Student: How does the starting antibody Fv sit on its target, an antitermination protein from Enterobacterales?

Starting design: VH: QVQLQESGPGLVKPSETLSLTCTVSGFSVDDSYWHWVRQAPGKGLEWLGVILPSGRISYNTPFTSRLTISVDTSKNQFSLKLSSVTAADTAVYYCARLDYDFNMHWGQGTLVTVSS VL: EIVLTQSPDFQSVTPKEKVTITCRASQSVGNKLHWYQQKPDQSPKLLIKHATELLSGIPSRFSGSGSGTDFTLTINSLEAEDAATYYCQQRRRGPWTFGQGTKLEIK

Target: MHDMYEVLDRWGAWAAADNSGVDWQPIAAGFKGLLPHGKKIRLQCDDDEGIMIDGCVARLYKYKPDEYELIIAHFVIGISLRSIAKRRRCSDGTIRKQLQTALGFINGVMYMLK

The two are predicted to dock like this:
Amino acid sequence: MHDMYEVLDRWGAWAAADNSGVDWQPIAAGFKGLLPHGKKIRLQCDDDEGIMIDGCVARLYKYKPDEYELIIAHFVIGISLRSIAKRRRCSDGTIRKQLQTALGFINGVMYMLK
Amino acid sequence: QVQLQESGPGLVKPSETLSLTCTVSGFSVDDSYWHWVRQAPGKGLEWLGVILPSGRISYNTPFTSRLTISVDTSKNQFSLKLSSVTAADTAVYYCARLDYDFNMHWGQGTLVTVSS
Amino acid sequence: EIVLTQSPDFQSVTPKEKVTITCRASQSVGNKLHWYQQKPDQSPKLLIKHATELLSGIPSRFSGSGSGTDFTLTINSLEAEDAATYYCQQRRRGPWTFGQGTKLEIK
């Protein structure tokens, strides 16, 4: 079983690269004041994996847009789960459960798509 | 069965825009990674760019100012536009699909000649 | 940009002989190096992905080895149908680049 958190963390660093064509501004605007300061050095996945995971994450948007926002906010933008929980006015445990559900969905898509 | 078919004008005048369409059958254009690659006569392969289901686009560096890749989900097609063409842009143009197992599936290719 | 340099550019080979084609990357690509075969007037065909993984349907006489910067495609017993141009491609980082190609002909 893959460590899906680590997989998404590496993908998130890959997706955050400055030359990305995807606009995260609507999601980032929802978390104004909580955005990380500066650019952190994170281990990136390679383009093969980045592209594959990106497609799986895109499918999450289609079915579970709140979980998609969570994935982008945490893994791409770098907002802590605690900060997301506070903004959404829910417990840390609720956010962590949502995260595990989102990771499971992405893992399932990754395994089943050909 | 997945099939990719390039279509478009075979002859384009210098300084005009080269426009090609890849028609996809057997798979949704929304669910794959779509590439354009070209090959000048007698030369090697040159990657042009990719568009992802997320809307993420990456272009090869020499083409960033001239190349546009786009998707039309209603027609199940993706397209290439290359502006301000010269004779150096004469090539066979391939569309291709990278699947989730990292296999590459290629169209048949279409020759585009840039000439007055 | 990661430059891939293949060697040799051209090789004329007798059937049933072993053929070795090399690909050297200007910087490490890990295992993100792929091999393609292109026969005259045909689209490229992926043979080997991730340096060593032979695709389904590709004859077992083909094999790949290497990691980092130095990679090799081997055809253990060349057949007439293997006459083609062979390309390596890296997909570690964009722009994705191909080697210049190695053309194999049958003597």
């Amino acid at each position: 079983m893959h460590d899906m958190y680590e997989v998404l963390d590496r993908w998130g660093a890959w997706a955050a690269a400055d030359n990305s064509g995807v606009d995260w501004q609507p999601i980032a605007a929802g978390f104004k004041g909580l955005l990380p300061h500066g650019k952190k050095i994170r281990l990136q996945c390679d383009d093969d994996e980045g592209i594959m995971i990106d497609g799986c994450v895109a499918r999450l948007y289609k079915y579970k847009p709140d979980e998609y926002e969570l994935i982008i906010a945490h893994f791409v933008i770098g907002i802590s789960l605690r900060s997301i929980a506070k903004r959404r006015r829910c417990s840390d445990g609720t956010i962590r459960k949502q995260l595990q559900t989102a990771l499971g969905f992405i893992n399932g898509v990754m395994y089943m798509l050909k | 069965q997945v099939q990719l078919q390039e279509s478009g004008p075979g002859l384009v005048k210098p300084s005009e825009t080269l426009s090609l369409t890849c028609t996809v059958s057997g798979f949704s254009v929304d669910d794959s990674y779509w590439h354009w690659v070209r090959q000048a006569p007698g030369k090697g392969l040159e990657w042009l760019g990719v568009i992802l289901p997320s809307g993420r686009i990456s272009y090869n560096t020499p083409f960033t100012s001239r190349l546009t890749i786009s998707v039309d989900t209603s027609k199940n097609q993706f397209s290439l536009k290359l502006s301000s063409v010269t004779a150096a842009d004469t090539a066979v143009y391939y569309c291709a699909r990278l699947d989730y197992d990292f296999n590459m599936h290629w169209g048949q290719g279409t020759l585009v000649t840039v000439s007055s | 940009e990661i430059v891939l340099t293949q060697s040799p550019d051209f090789q004329s080979v007798t059937p049933k002989e072993k053929v070795t084609i090399t690909c050297r990357a200007s910087q490490s690509v890990g295992n993100k190096l792929h091999w393609y075969q292109q026969k005259p007037d045909q689209s490229p065909k992926l043979l080997i992905k991730h340096a060593t993984e032979l695709l389904s349907g590709i004859p077992s006489r083909f094999s790949g080895s290497g990691s980092g910067t130095d990679f090799t495609l081997t055809i253990n017993s060349l057949e007439a149908e293997d006459a083609a141009t062979y390309y390596c491609q890296q997909r570690r980082r964009g722009p994705w680049t191909f080697g210049q190609g190695t053309k194999l002909e049958i003597k």

Tutor: The light chain meets the target's acidic stretch from D46 to E49, while the heavy chain covers target I51 and M52 and reaches D54 and R59. Numbering is sequential along each chain. Every structure and outcome here is a prediction, with no binding measurements behind it.

Student: What do heavy R97Q and light R92G do?

Tutor: Together they are predicted to weaken binding. Light R92 has a salt bridge to target D46 and a backbone hydrogen bond to D47, while heavy R97 has no steady target contact. The variant cannot be placed reliably, so the cause is unclear.

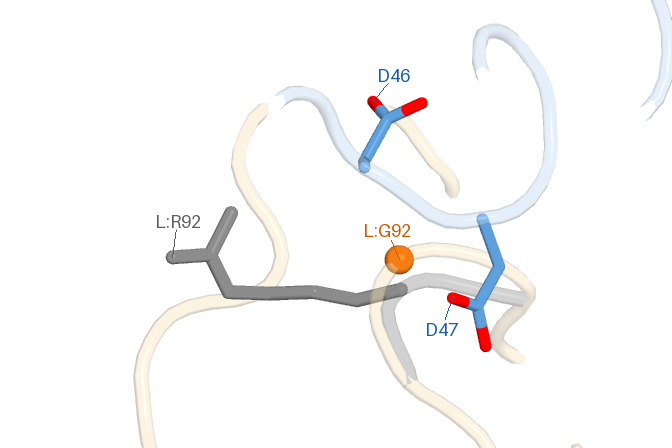
Light R92G near target D46 and D47, with the old side chain gray, the new orange and the target's residues blue. Only one of the repeated predictions is pictured each time, with dashes for its possible hydrogen bonds; the discussion ignores those that don't recur across predictions.

Student: And light R92E with light W96Y?

Tutor: This pair is also predicted to weaken binding, and its pose is uncertain. Glutamate may repel target D46, and tyrosine may not reproduce the way light W96 hydrogen-bonds to target D47 and rests against I51.

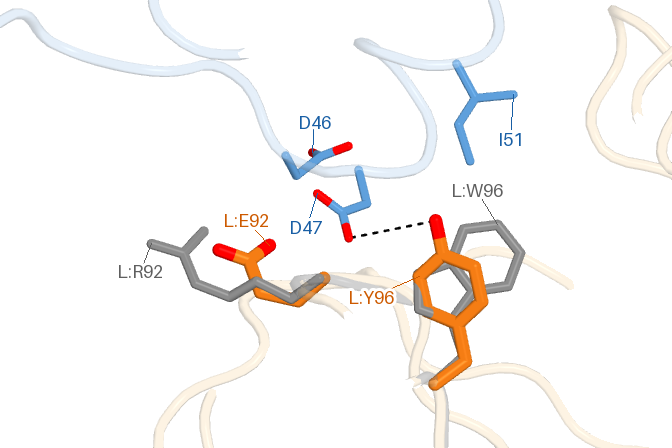
Light W96Y and R92E near target D46, D47 and I51.

Student: What about heavy P53M with light R92K?

Tutor: Predicted binding stays about the same. Lysine keeps arginine's charge and its bonds to target D46 and D47, while methionine adds contact with target A58. The start remains the running best.

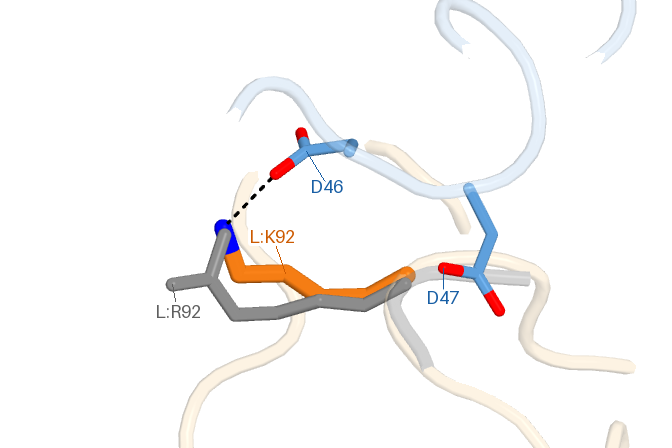
Light R92K beside target D46 and D47.

Student: How do heavy F27L and heavy Y100A fare?

Tutor: They are predicted to weaken binding, with no dependable pose. Heavy Y100 lies against target M52, C56 and L113, a hydrophobic patch that alanine is probably too small to cover. Heavy F27 has no steady target contact, but could support its own loop.

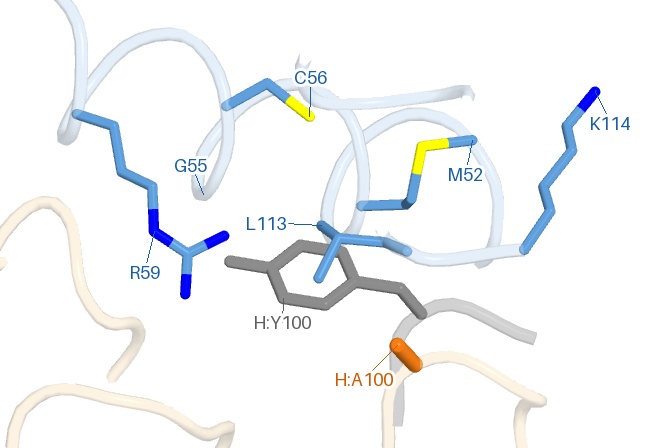
Heavy Y100A near target M52, C56 and L113.

Student: What happens with heavy S54T and light G94W?

Tutor: This variant is predicted to strengthen binding and becomes the running best. Threonine retains the hydrogen bond to target D54 and adds packing there and at A58. Tryptophan preserves the backbone bond to target D47 and lays its ring against W14, D47 and I51. Either could help by burying more surface.

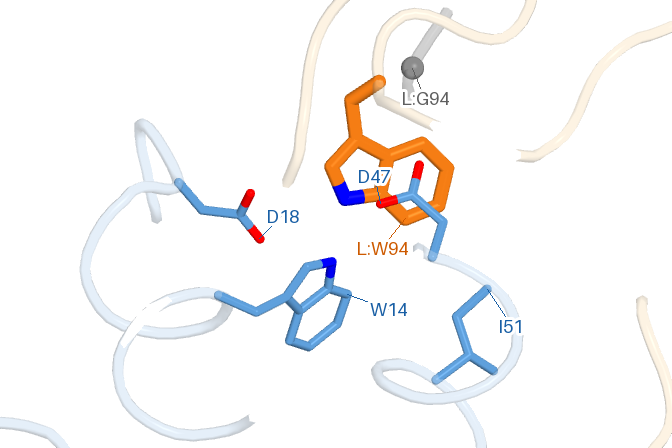
Light G94W among target W14, D47 and I51.

Student: And heavy L52E with heavy G55A?

Tutor: These are predicted to weaken binding sharply. Heavy L52 sits against target W14 and D54, where glutamate would plausibly meet repulsion. Heavy G55 only grazes target V22, though its flexibility may matter. Without a trustworthy pose, both explanations are tentative.

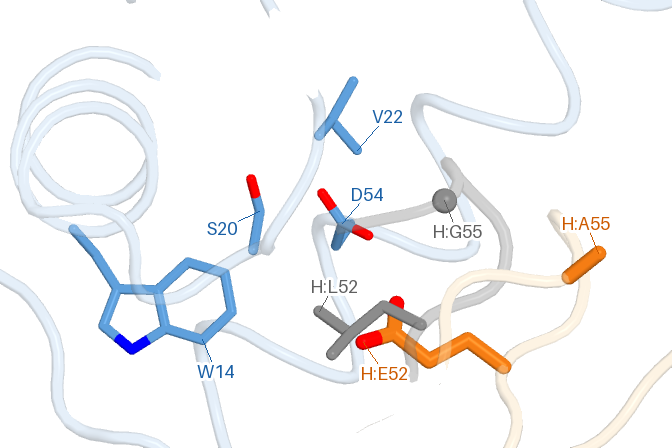
Heavy L52E and G55A near target W14, V22 and D54.

Student: What about heavy T54L with heavy R56W?

Tutor: Binding is again predicted to weaken greatly, and the placement is unresolved. In the running best, target D54 takes a hydrogen bond from heavy T54 and a salt bridge from heavy R56. Hydrophobic replacements may leave that acid without partners, or simply crowd the site.

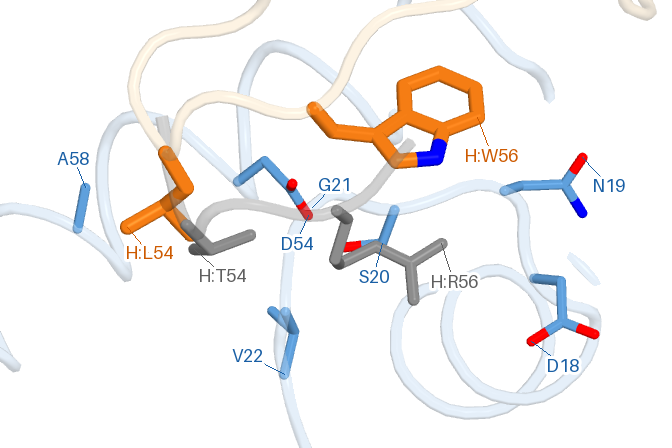
Heavy R56W and T54L near target S20, V22, D54 and A58.

Student: How about heavy Y33T with light R92Y?

Tutor: They are predicted to strengthen binding, and both carry forward. Threonine still touches target I51 but gives up hydrogen bonds to the target backbone. Tyrosine keeps the packing at target D46 and the backbone bond to D47, which are all that light R92 offers in this background. Light R91 gains a backbone bond to target D48, though the contacts do not clearly explain the improvement.

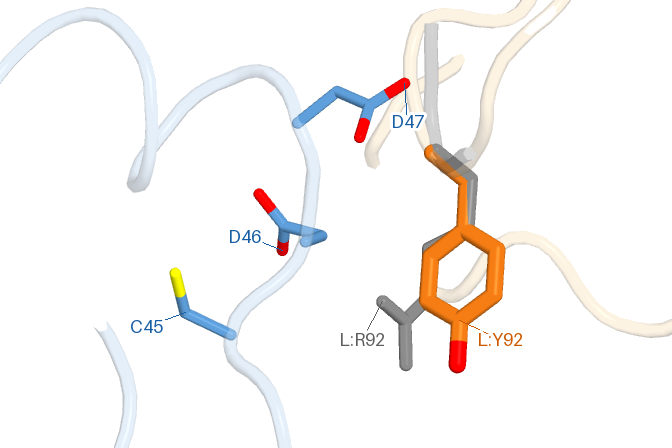
Light R92Y beside target C45, D46 and D47.

Student: What does heavy T54R do alone?

Tutor: This substitution is predicted to strengthen binding and joins the running best. Arginine gives up the hydrogen bonds to target D54, keeps contact with A58, and reaches Y61 and D23. Its length and a new salt bridge to target D23 probably account for the gain.

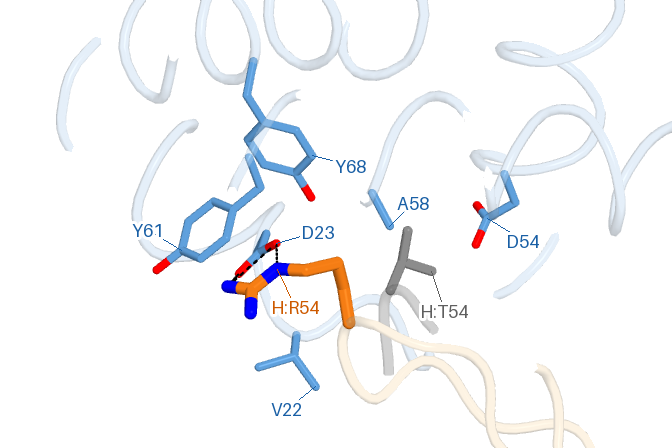
Heavy T54R among target D23, D54, A58 and Y61.

Student: And heavy R56L with light W96Y?

Tutor: That combination is predicted to weaken binding severely. Leucine loses the salt bridges to target D18 and D54, retaining only contact with W14. Tyrosine still touches target D47, but loses the hydrogen bond to it and the packing against I51. Either loss could be responsible.

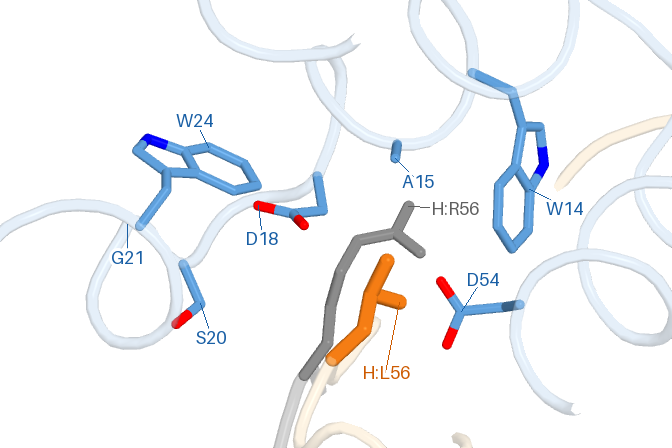
Heavy R56L near target W14, D18 and D54.

Student: What comes of heavy Y100T with light R93H?

Tutor: Binding is predicted to weaken. Threonine touches target L113 but no longer M52 or G55. Light R93 hydrogen-bonds to target Q44 and C45 and forms a salt bridge with D47, whereas histidine merely brushes D47. Both replacements seem too short.

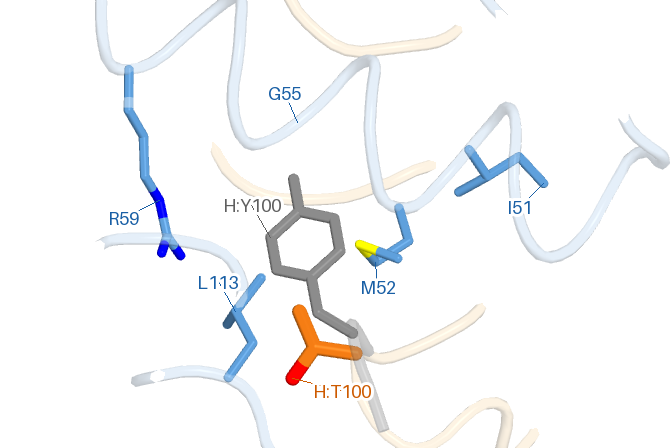
Heavy Y100T near target M52, G55 and L113.

Student: What about heavy Y100W with light K32A?

Tutor: The pair is predicted to strengthen binding, giving a new running best. Tryptophan covers target M52, G55 and L113 and extends to I51. Alanine gives up a salt bridge to target D46 and most contact with D46 and D48. The broader ring may outweigh that loss, but the two effects are not separated.

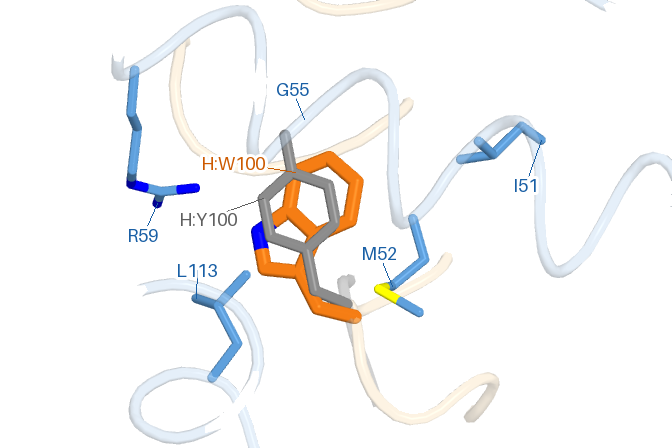
Heavy Y100W near target I51, M52, G55 and L113.

Student: And heavy F102Y with light A32E?

Tutor: These are predicted to weaken binding by a wide margin. Tyrosine meets target D48 and M52 much as phenylalanine does. Glutamate, however, puts negative charge beside target D46 and D48, and light H34 loses its hydrogen bond to the latter. Repulsion is the likelier cause, although the added hydroxyl could contribute.

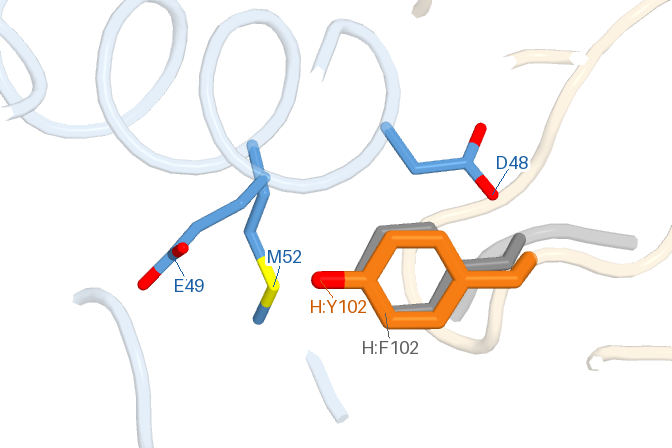
Heavy F102Y beside target D48, E49 and M52.

Student: How do heavy R56L and heavy W100F compare?

Tutor: They leave predicted binding essentially unchanged, so the running best stands. Phenylalanine covers much the same patch, trading target I51 for C56. Leucine again loses the salt bridges to target D18 and D54, so these seem dispensable here. That points toward light W96Y in the earlier pairing with heavy R56L, though the backgrounds differ.

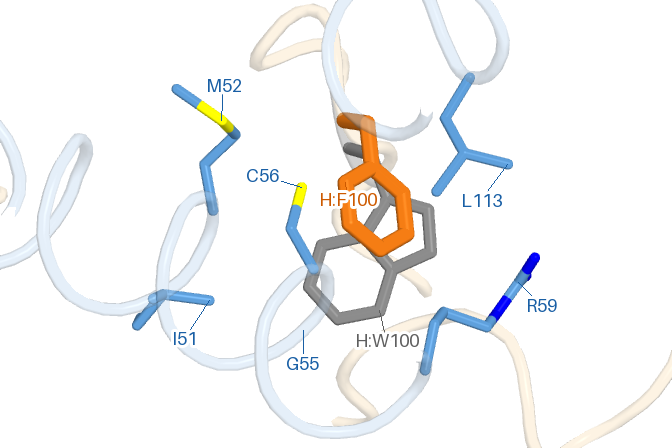
Heavy W100F near target I51, M52, C56 and L113.

Student: What about heavy W100Y with light Y92K?

Tutor: This variant is predicted to weaken binding. Lysine keeps the contacts with target D46 and D47, while tyrosine trades target I51 for C56. Phenylalanine makes the same trade without an evident cost, so the contacts leave this result unexplained.

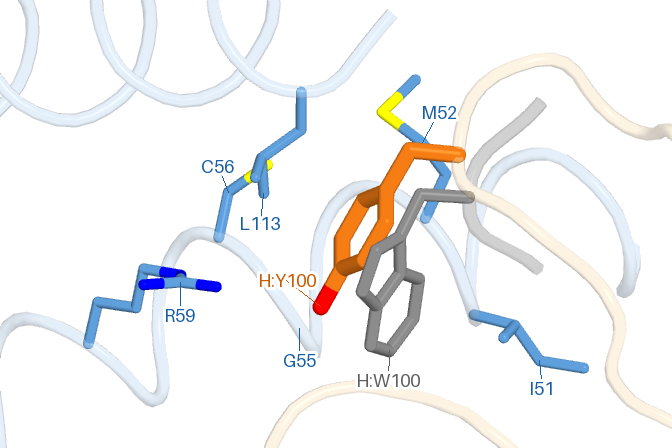
Heavy W100Y near target I51, M52, C56 and L113.

Student: And light R93Y alone?

Tutor: It is predicted to weaken binding. Arginine lies against target Q44, hydrogen-bonds to the C45 backbone and pairs with the charge of D47. Tyrosine only skims target D47, which suggests that bulk cannot replace a long, positive side chain here.

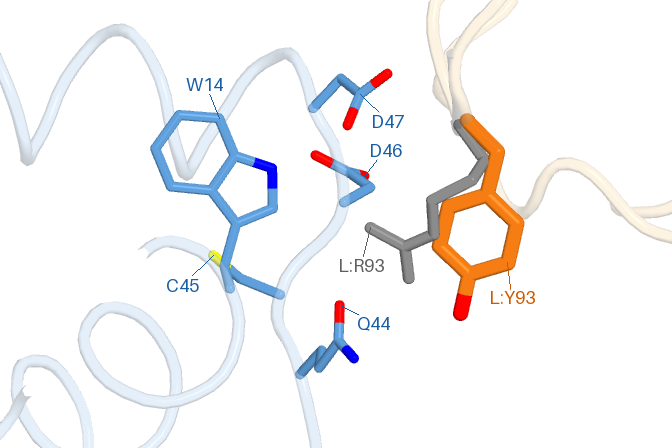
Light R93Y near target Q44, C45 and D47.

Student: What does heavy I57Y do?

Tutor: Predicted binding hardly moves, and the substitution is not kept. Isoleucine makes glancing contact with target D18 and S20, while tyrosine settles against S20, apparently adding little.

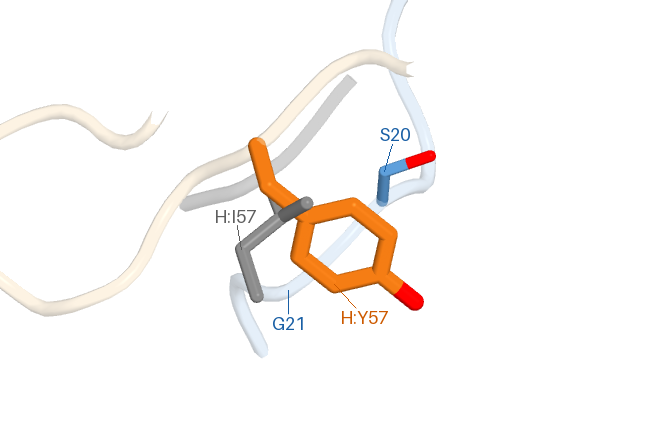
Heavy I57Y beside target S20 and G21.

Student: Which design is best overall?

Tutor: It carries heavy Y33T, S54R and Y100W with light K32A, R92Y and G94W. Together they are predicted to strengthen binding greatly over the start, with a confidently modelled interface.

Final design: VH: QVQLQESGPGLVKPSETLSLTCTVSGFSVDDSTWHWVRQAPGKGLEWLGVILPRGRISYNTPFTSRLTISVDTSKNQFSLKLSSVTAADTAVYYCARLDWDFNMHWGQGTLVTVSS VL: EIVLTQSPDFQSVTPKEKVTITCRASQSVGNALHWYQQKPDQSPKLLIKHATELLSGIPSRFSGSGSGTDFTLTINSLEAEDAATYYCQQRYRWPWTFGQGTKLEIK

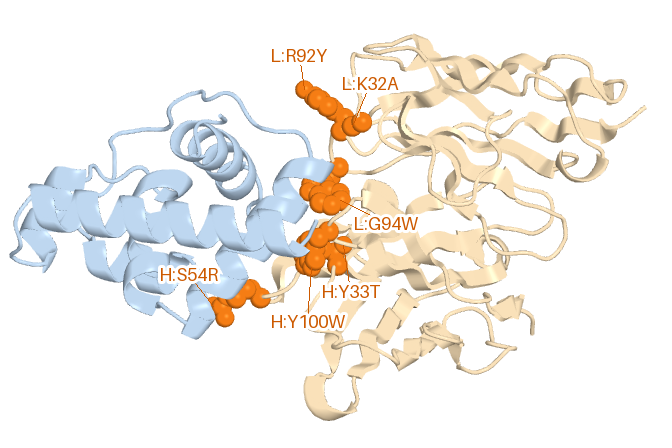
The whole final complex, with the target pale blue, the binder pale orange and side chains that differ from the start as orange spheres.

Student: So what does this target want from a binder?

Tutor: Around target D46 to D48, the predictions favor hydrogen-bond donors and well-placed positive charge: light H34, H50, R91, R93 and W96. Charge is not needed everywhere, since alanine serves at light 32, and tyrosine at light 92 bonds through its backbone.

Around target I51 and M52, they favor large aromatic rings at heavy 100 and 102 and light 94 and 96, supported by heavy T33, L52 and L98. At heavy 54 they favor an arginine that reaches target D23, while the arginine at heavy 56 appears more replaceable.

They disfavor acids at light 32, light 92 and heavy 52, small side chains at heavy 100, and replacing light R93 or W96. The preferences for arginine at heavy 54 and light 93 rest on single substitutions; the others are inferred from paired changes or modelled contacts.